A lone arginine stood out on a surface otherwise made of acidic and uncharged side chains. That surface was the binding site on the target, adenosylmethionine decarboxylase from Chloroflexota, and its partner was a 63-residue minibinder that presented two helices. Every structure and binding effect described here was predicted by computation, not measured.

Target sequence: MLHVMLDLYGCNAELLADEALLRQVLNEYPTRIGMVKVSPVELRDIKTSNPLDDGFSGFVIIATSHISLHAWPPYGMVNIDIFSCEDFDAQETIIYAQTMFQTDDVEIHAVERALRSPRMSTKLAMQR

Starting binder: SKTKHYAREVERLMRILKERRDSGENTKDVKGQLKFAKKQYKKYYKEYKKEYGGKKEKFVNFN

In silico complex, binder last:
């Protein structure tokens, strides 16, 4: 199963505080990576005792796993997780996020995990 | 390639921009996204051309 983790930096705080944009991203990501939503998008406005830690947290469940994001307007940062047992184009996911949040400053982590899963693609299973 | 991915993003955003203009919806975020994608396309096309001389991919003017 492929797990892509993106940390975007230097984002405009107005974009990260835009609930409609964040909801749009969670709604569009499944289609762009060839996945099917199985639930509505969940998105929460998070308020804490420290306004510098205010932000948004959301996810969408897909037939093969999930996509989540956490937006931190005061820090100009977004954390995105994409986890699926179906193959997807990791570069497509990175470029979409950079475009929507208008930043070239991205930290990328990609791992192949759950290698013993019976749900792994035929391609990966045959390599073993 | 990154050049091809950003070209597709520019085309997608141009379609969305037209749709929002035609429906009277807000276009501010799409215009910002489109400006960024065009900038990235030009950046990666220059890197491609420097590496390969531009022989296999033509520059697209998204004006």
């Amino acid at each position: 199963m492929l797990h892509v983790m993106l940390d975007l930096y230097g984002c405009n705080a107005e974009l990260l505080a835009d609930e409609a944009l964040l909801r749009q991203v969670l709604n569009e990501y499944p289609t762009r990576i060839g996945m099917v939503k199985v639930s509505p998008v969940e998105l929460r406005d998070i308020k804490t005792s420290n306004p510098l830690d205010d932000g948004f947290s959301g996810f969408v469940i897909i037939a093969t796993s999930h996509i989540s994001l956490h937006a931190w307007p005061p820090y100009g940062m977004v954390n995105i997780d994409i986890f699926s047992c179906e193959d997807f184009d990791a570069q497509e996911t990175i470029i979409y996020a950079q475009t929507m949040f208008q930043t070239d400053d991205v930290e990328i982590h990609a791992v192949e995990r759950a290698l013993r899963s019976p749900r792994m693609s035929t391609k990966l299973a045959m390599q073993r | 390639s990154k050049t091809k991915h950003y070209a597709r993003e520019v085309e997608r955003l141009m379609r969305i921009l037209k749709e929002r203009r035609d429906s009277g919806e807000n276009t501010k975020d799409v215009k910002g996204q489109l400006k960024f994608a065009k900038k990235q396309y030009k950046k990666y096309y220059k890197e491609y051309k420097k590496e390969y001389g531009g022989k296999k991919e033509k520059f697209v003017n998204f004006n």

Each candidate carried one or more swaps in the current lead, meaning the best binder so far, initially the starting design.

## Candidate 1

Binder Arg12, on helix 1, was swapped to Glu. The arginine had formed a salt bridge with target Glu28 and rested against Tyr96 and the like-charged Arg32. After the swap, predicted affinity was far lower. No reliable pose emerged, possibly because an acid facing target Glu28 turned attraction into repulsion.

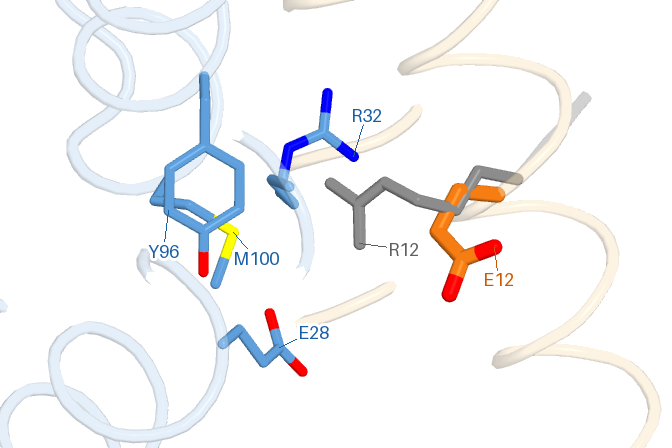
Arg12 to Glu overlaid on the earlier pose, with the old side chain gray, the new one orange, and target Glu28, Arg32, Tyr96 and Met100 blue. The close-ups each come from a single predicted structure, whose polar contacts are dashed; the text counts only contacts that most of the models share.

## Candidate 2

This candidate combined Arg12 to Lys with Gly32 to Arg and Phe36 to Tyr on helix 2. Arg12 had paired with target Glu28, Gly32 had grazed target Gln102, and Phe36 had lain across target Gln98, Thr99, Gln102 and Thr103. Together the swaps sharply lowered predicted affinity. The binder could not be placed with confidence, and no single swap could be blamed.

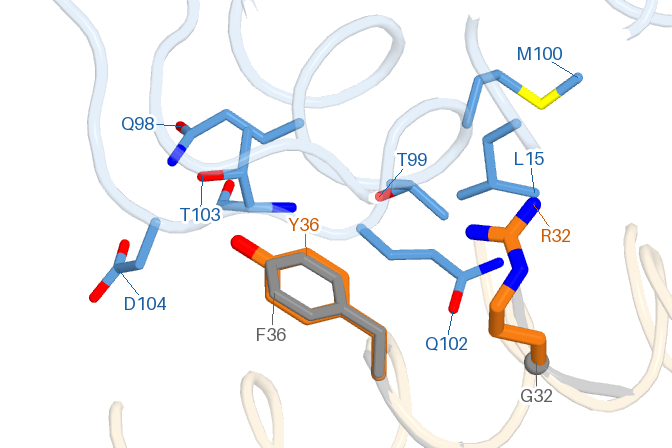
Phe36 to Tyr and Gly32 to Arg on the earlier pose, with target Leu15, Gln98, Thr99, Met100, Gln102, Thr103 and Asp104.

## Candidate 3

Arg12 to Trp replaced the charge beside target Glu28 and Arg32 with a large aromatic ring. The predicted effect on binding was an improvement, and this became the current lead.

Trp12 nestled against target Glu28, Tyr96 and Met100. Elsewhere, binder Arg20 gained a hydrogen bond to target Gln24, and binder Gln33 gained one to the backbone of target Met100. Nonpolar packing and relief from repulsion by target Arg32 probably outweighed the lost salt bridge.

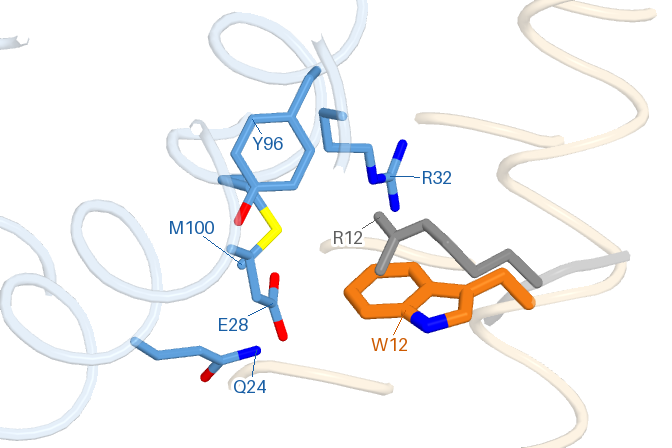
Arg12 to Trp, with target Gln24, Glu28, Arg32, Tyr96 and Met100.

## Candidate 4

The swaps were His5 to Tyr, Lys28 to Arg and Phe36 to His. His5, on helix 1, had hydrogen-bonded to target Asp89 and touched Gln91, Glu92 and Ile95. On helix 2, Lys28 had paired with target Glu14, and Phe36 had covered the patch around target Thr99. Once all three were introduced, the modelled interaction weakened.

Tyr5 and Arg28 kept the old partners. His36 hydrogen-bonded to the backbone of target Thr103 but left Thr99. Binder Glu9 gained contact with target Thr99 as binder Gln33 lost it, and the hydrogen bonds from binder Arg20 and Gln40 disappeared. The smaller, more polar ring at position 36 was a plausible cause, though it was not tested alone.

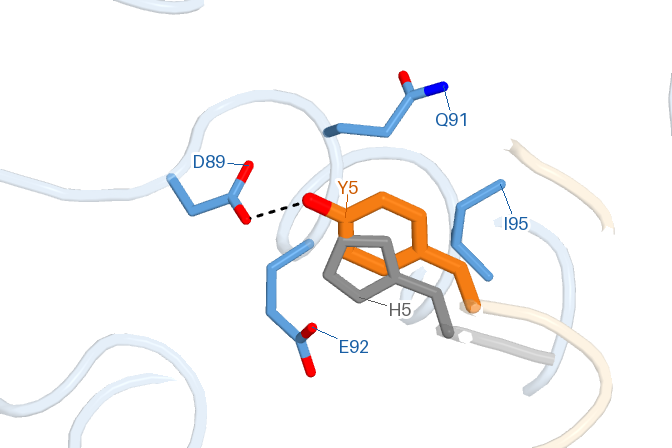
His5 to Tyr, with target Asp89, Gln91, Glu92 and Ile95.

## Candidate 5

Glu9 to Ser shortened a helix 1 residue that had formed a salt bridge with target Arg32 while lying near target Glu92. As a result, predicted affinity was lost relative to the current lead. Ser9 still hydrogen-bonded to Arg32, but this neutral contact seemed a poor substitute for the charge pair, even with the repulsion from Glu92 removed.

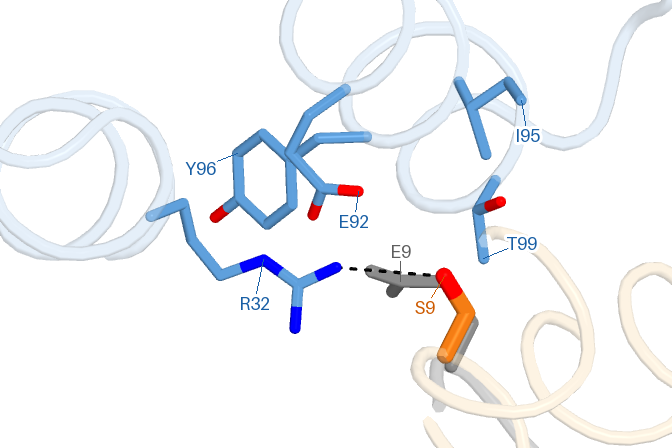
Glu9 to Ser, with target Arg32, Glu92, Ile95, Tyr96 and Thr99.

## Candidate 6

Gln40 to Asp changed a helix 2 residue that had hydrogen-bonded to target Asp104. After this swap, computed affinity was much lower, and no dependable pose remained. Aspartate lacks glutamine's reach and donor amide, and it probably set one negative charge against another.

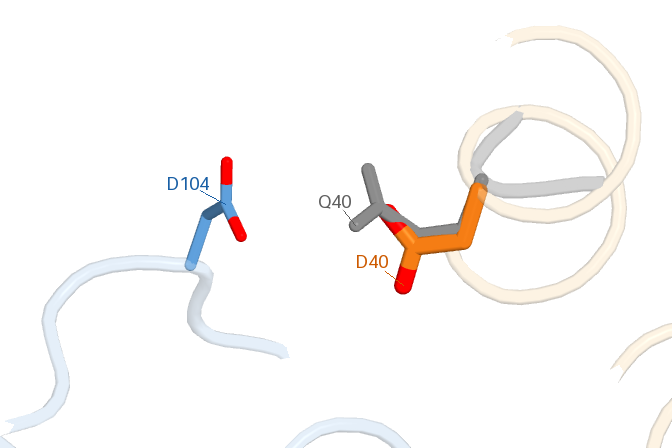
Gln40 to Asp on the earlier pose, with target Asp104.

## Candidate 7

Arg8 to Asn replaced the helix 1 salt-bridge partner of target Glu92. The swap left predicted affinity about unchanged, and the current lead was kept. Asn8 made no lasting contact with the target, suggesting that the bridge had contributed little, as is common for charge pairs exposed to water.

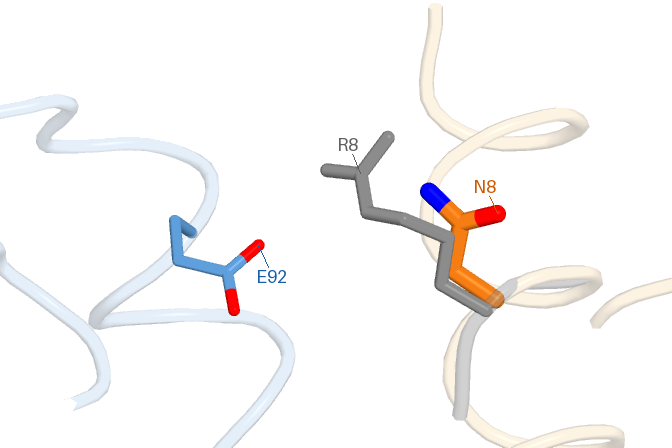
Arg8 to Asn, with target Glu92.

## Candidate 8

Arg8 to Tyr, Glu9 to Tyr and Gln33 to Ala came together. Arg8 and Glu9 had paired with target Glu92 and Arg32, respectively. Gln33, on helix 2, had touched target Thr99, Met100 and Gln102 and bonded to the Met100 backbone. The effect on predicted binding was a large reduction. The pose was uncertain, but removing both the Arg32 pairing and the backbone hydrogen bond may have been too costly.

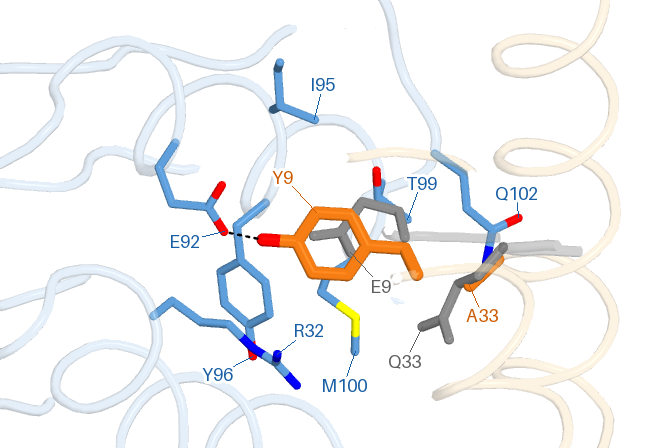
Glu9 to Tyr and Gln33 to Ala, with target Arg32, Glu92, Ile95, Tyr96, Thr99, Met100 and Gln102.

## Candidate 9

Helix 1 received His5 to Trp, Glu9 to Tyr and Arg20 to Ile. The old residues had made polar contacts with target Asp89, Arg32 and Gln24, respectively. With these swaps in place, the modelled interaction weakened greatly, leaving no trustworthy pose. Trading polar partners for more hydrophobic ones probably suited this face poorly, although the individual effects could not be separated.

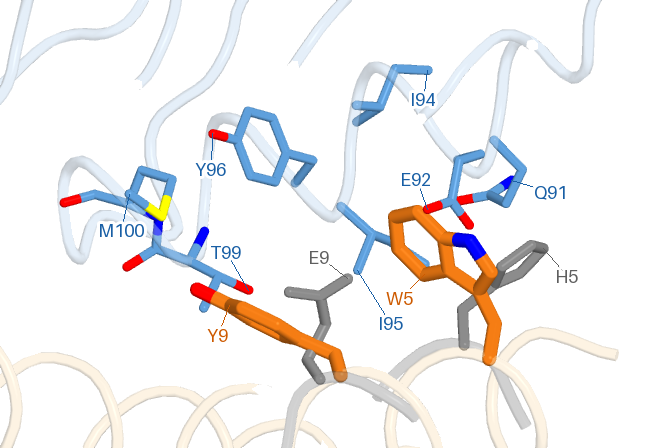
His5 to Trp and Glu9 to Tyr on the earlier pose, with target Gln91, Glu92, Ile94, Ile95, Tyr96, Thr99 and Met100.

## Candidate 10

This candidate joined His5 to Tyr, Trp12 to Arg and Asp29 to Thr. His5 had bonded to target Asp89, Trp12 had leaned on target Glu28, Tyr96 and Met100, and Asp29, on helix 2, had sat near the like-charged target Asp18. Predicted affinity was gained as a result, and all three swaps passed into the current lead.

Tyr5 kept the hydrogen bond and added packing against Asp89. Arg12 restored the Glu28 salt bridge, Thr29 met target Leu21, and binder Arg20 lost its bond to target Gln24. Relief of repulsion at position 29 was an appealing explanation, since Tyr5 had appeared in a losing combination and Arg12 had earlier trailed Trp, but no candidate isolated it.

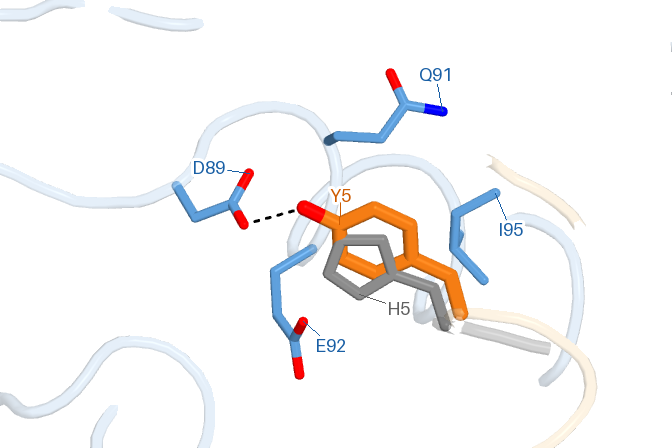
His5 to Tyr, with target Asp89, Gln91, Glu92 and Ile95.

## Candidate 11

The swaps were Glu9 to Arg, Arg12 to Met and Phe36 to Tyr. Glu9 and Arg12 had bridged to target Arg32 and Glu28, while Phe36 had covered the patch around target Thr99. After these changes, expected affinity was far lower, with no well-defined pose. Arg9 may have repelled target Arg32, and Tyr36 had now featured in two steep losses, though never alone.

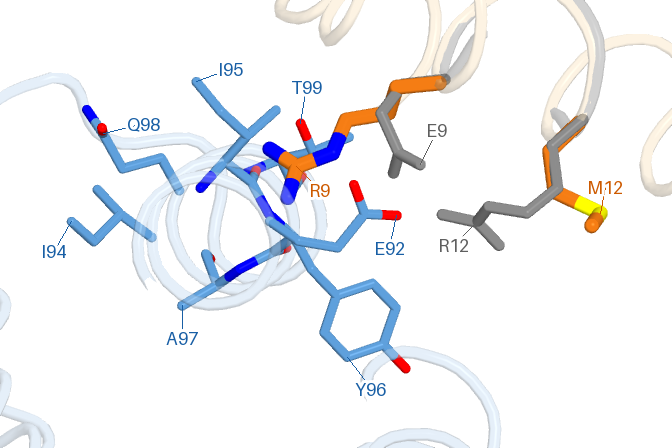
Glu9 to Arg and Arg12 to Met on the earlier pose, with target Glu92 and Ile94 through Thr99.

## Candidate 12

Glu9 to Val, Thr29 to Leu and Phe36 to His altered the partners of target Arg32, Leu21 and the Thr99 patch, respectively. The combination severely lowered predicted affinity. There was no reliable pose to inspect, but the result fitted the earlier losses seen when binder Glu9 or Phe36 was replaced.

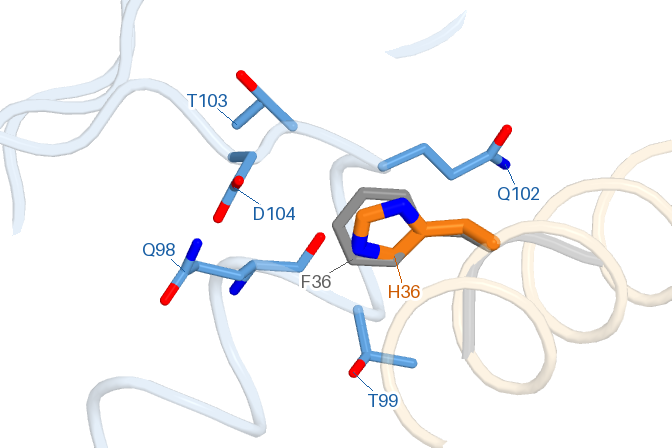
Phe36 to His on the earlier pose, with target Gln98, Thr99, Gln102, Thr103 and Asp104.

## Candidate 13

Helix 2 received Thr29 to Ile, Ala37 to Val and Lys43 to Arg. Thr29 had rested on target Leu21, Ala37 had brushed target Thr99, and Lys43 had paired with target Asp104. Against the current lead, the predicted effect on binding was a reduction.

Ile29 contacted target Leu15 instead, Val37 still only skimmed Thr99, and Arg43 kept the salt bridge. Binder Tyr6 gained a hydrogen bond to target Gln98. These contacts did not clearly explain the decline.

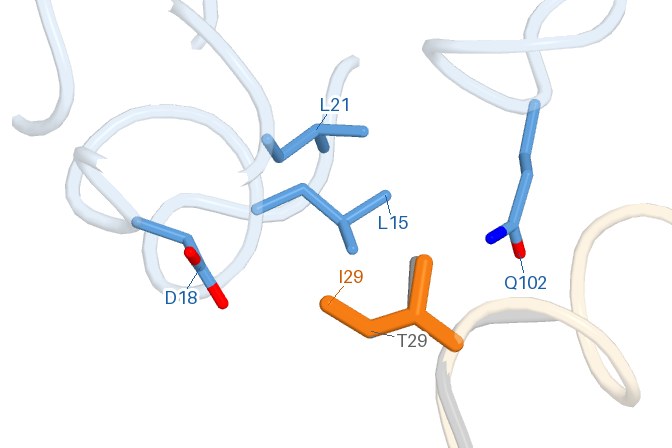
Thr29 to Ile, with target Leu15, Asp18, Leu21 and Gln102.

## Candidate 14

Phe36 to Leu removed the ring that had spanned target Gln98, Thr99, Gln102 and Thr103. Once it was introduced, the computed interaction weakened drastically, and the binder had no convincing placement. Hydrophobicity alone was apparently insufficient, perhaps because branched leucine could not cover the end of this target helix as a flat ring did.

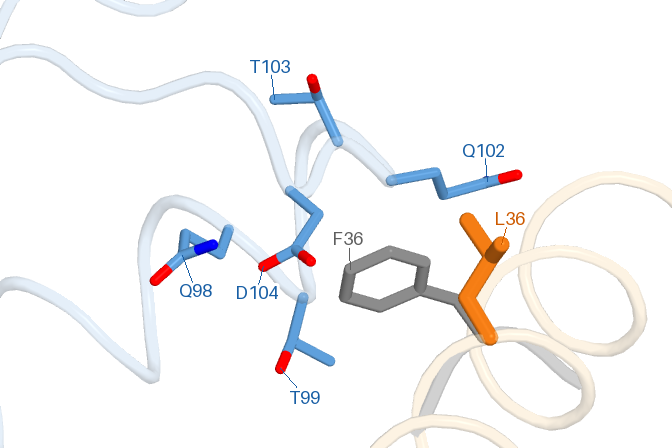
Phe36 to Leu on the earlier pose, with target Gln98, Thr99, Gln102, Thr103 and Asp104.

## Candidate 15

Tyr5 to Arg was combined with Lys43 to Arg and Asn61 to Glu. Tyr5 had contacted target Asp89, Gln91, Glu92 and Ile95, Lys43 had paired with target Asp104, and Asn61, in a binder loop, had no stable partner. Predicted affinity was neither appreciably gained nor lost, so the current lead stayed.

Arg5 formed salt bridges with target Asp89 and Glu92 while still touching Gln91 and Ile95. Arg43 kept its bridge, Glu61 remained unengaged, and binder Lys2 lost contact with target Gln91. The new charge pairs may have roughly offset the lost aromatic packing.

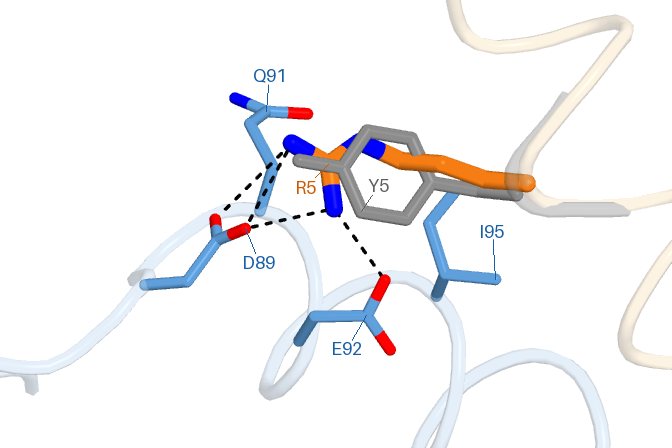
Tyr5 to Arg, with target Asp89, Gln91, Glu92 and Ile95.

## Candidate 16

Gln33 to Tyr enlarged a residue that had touched target Met100 and Gln102 and hydrogen-bonded to the Met100 backbone. After the swap, predicted affinity was far lower. No credible pose was found; the rigid ring probably could neither fit the space nor reproduce the amide's hydrogen bond.

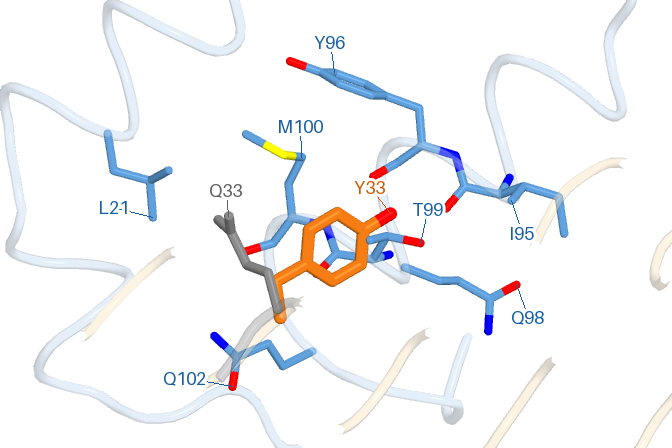
Gln33 to Tyr on the earlier pose, with target Leu21, Ile95, Tyr96, Gln98, Thr99, Met100 and Gln102.

## The resulting design

Candidate 10 was the best overall, with a confidently modelled interface and far better predicted binding than the start. Because position 12 had returned to Arg, its only net swaps were His5 to Tyr and Asp29 to Thr.

Final binder: SKTKYYAREVERLMRILKERRDSGENTKTVKGQLKFAKKQYKKYYKEYKKEYGGKKEKFVNFN

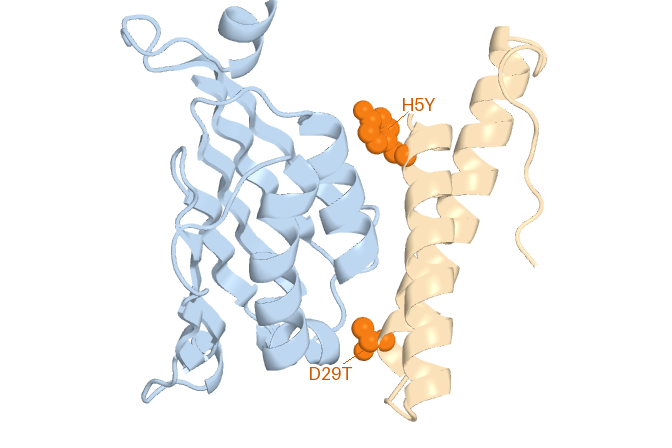
The whole final complex, with the target pale blue, the binder pale orange, and side chains that differ from the start as orange spheres.

## What the predictions favored

On binder helix 2, the predictions favored a phenyl ring at position 36 across the target's Thr99 patch, glutamine at 33 to reach the backbone of target Met100, and glutamine at 40 to bond with target Asp104. Leu36, Tyr33 and Asp40 were each enough to cause a large predicted loss. The best design also placed a small, neutral threonine at 29, against target Leu21, where an acid had faced target Asp18.

On helix 1, they favored glutamate at 9 opposite the site's lone arginine, target Arg32; every candidate without it fared worse. Position 12 accepted Arg or Trp against target Glu28 and Tyr96, with Trp ahead in the only direct comparison, though it was not tried alongside Thr29. Position 5 appeared to accommodate Tyr or Arg, both able to engage target Asp89 while covering Ile95, and the salt bridge from position 8 seemed dispensable.

The changes to avoid, according to these predictions, were acids at binder positions 12 and 40, loss of the acid at 9, a bulky ring at 33, and replacement of the phenyl ring at 36.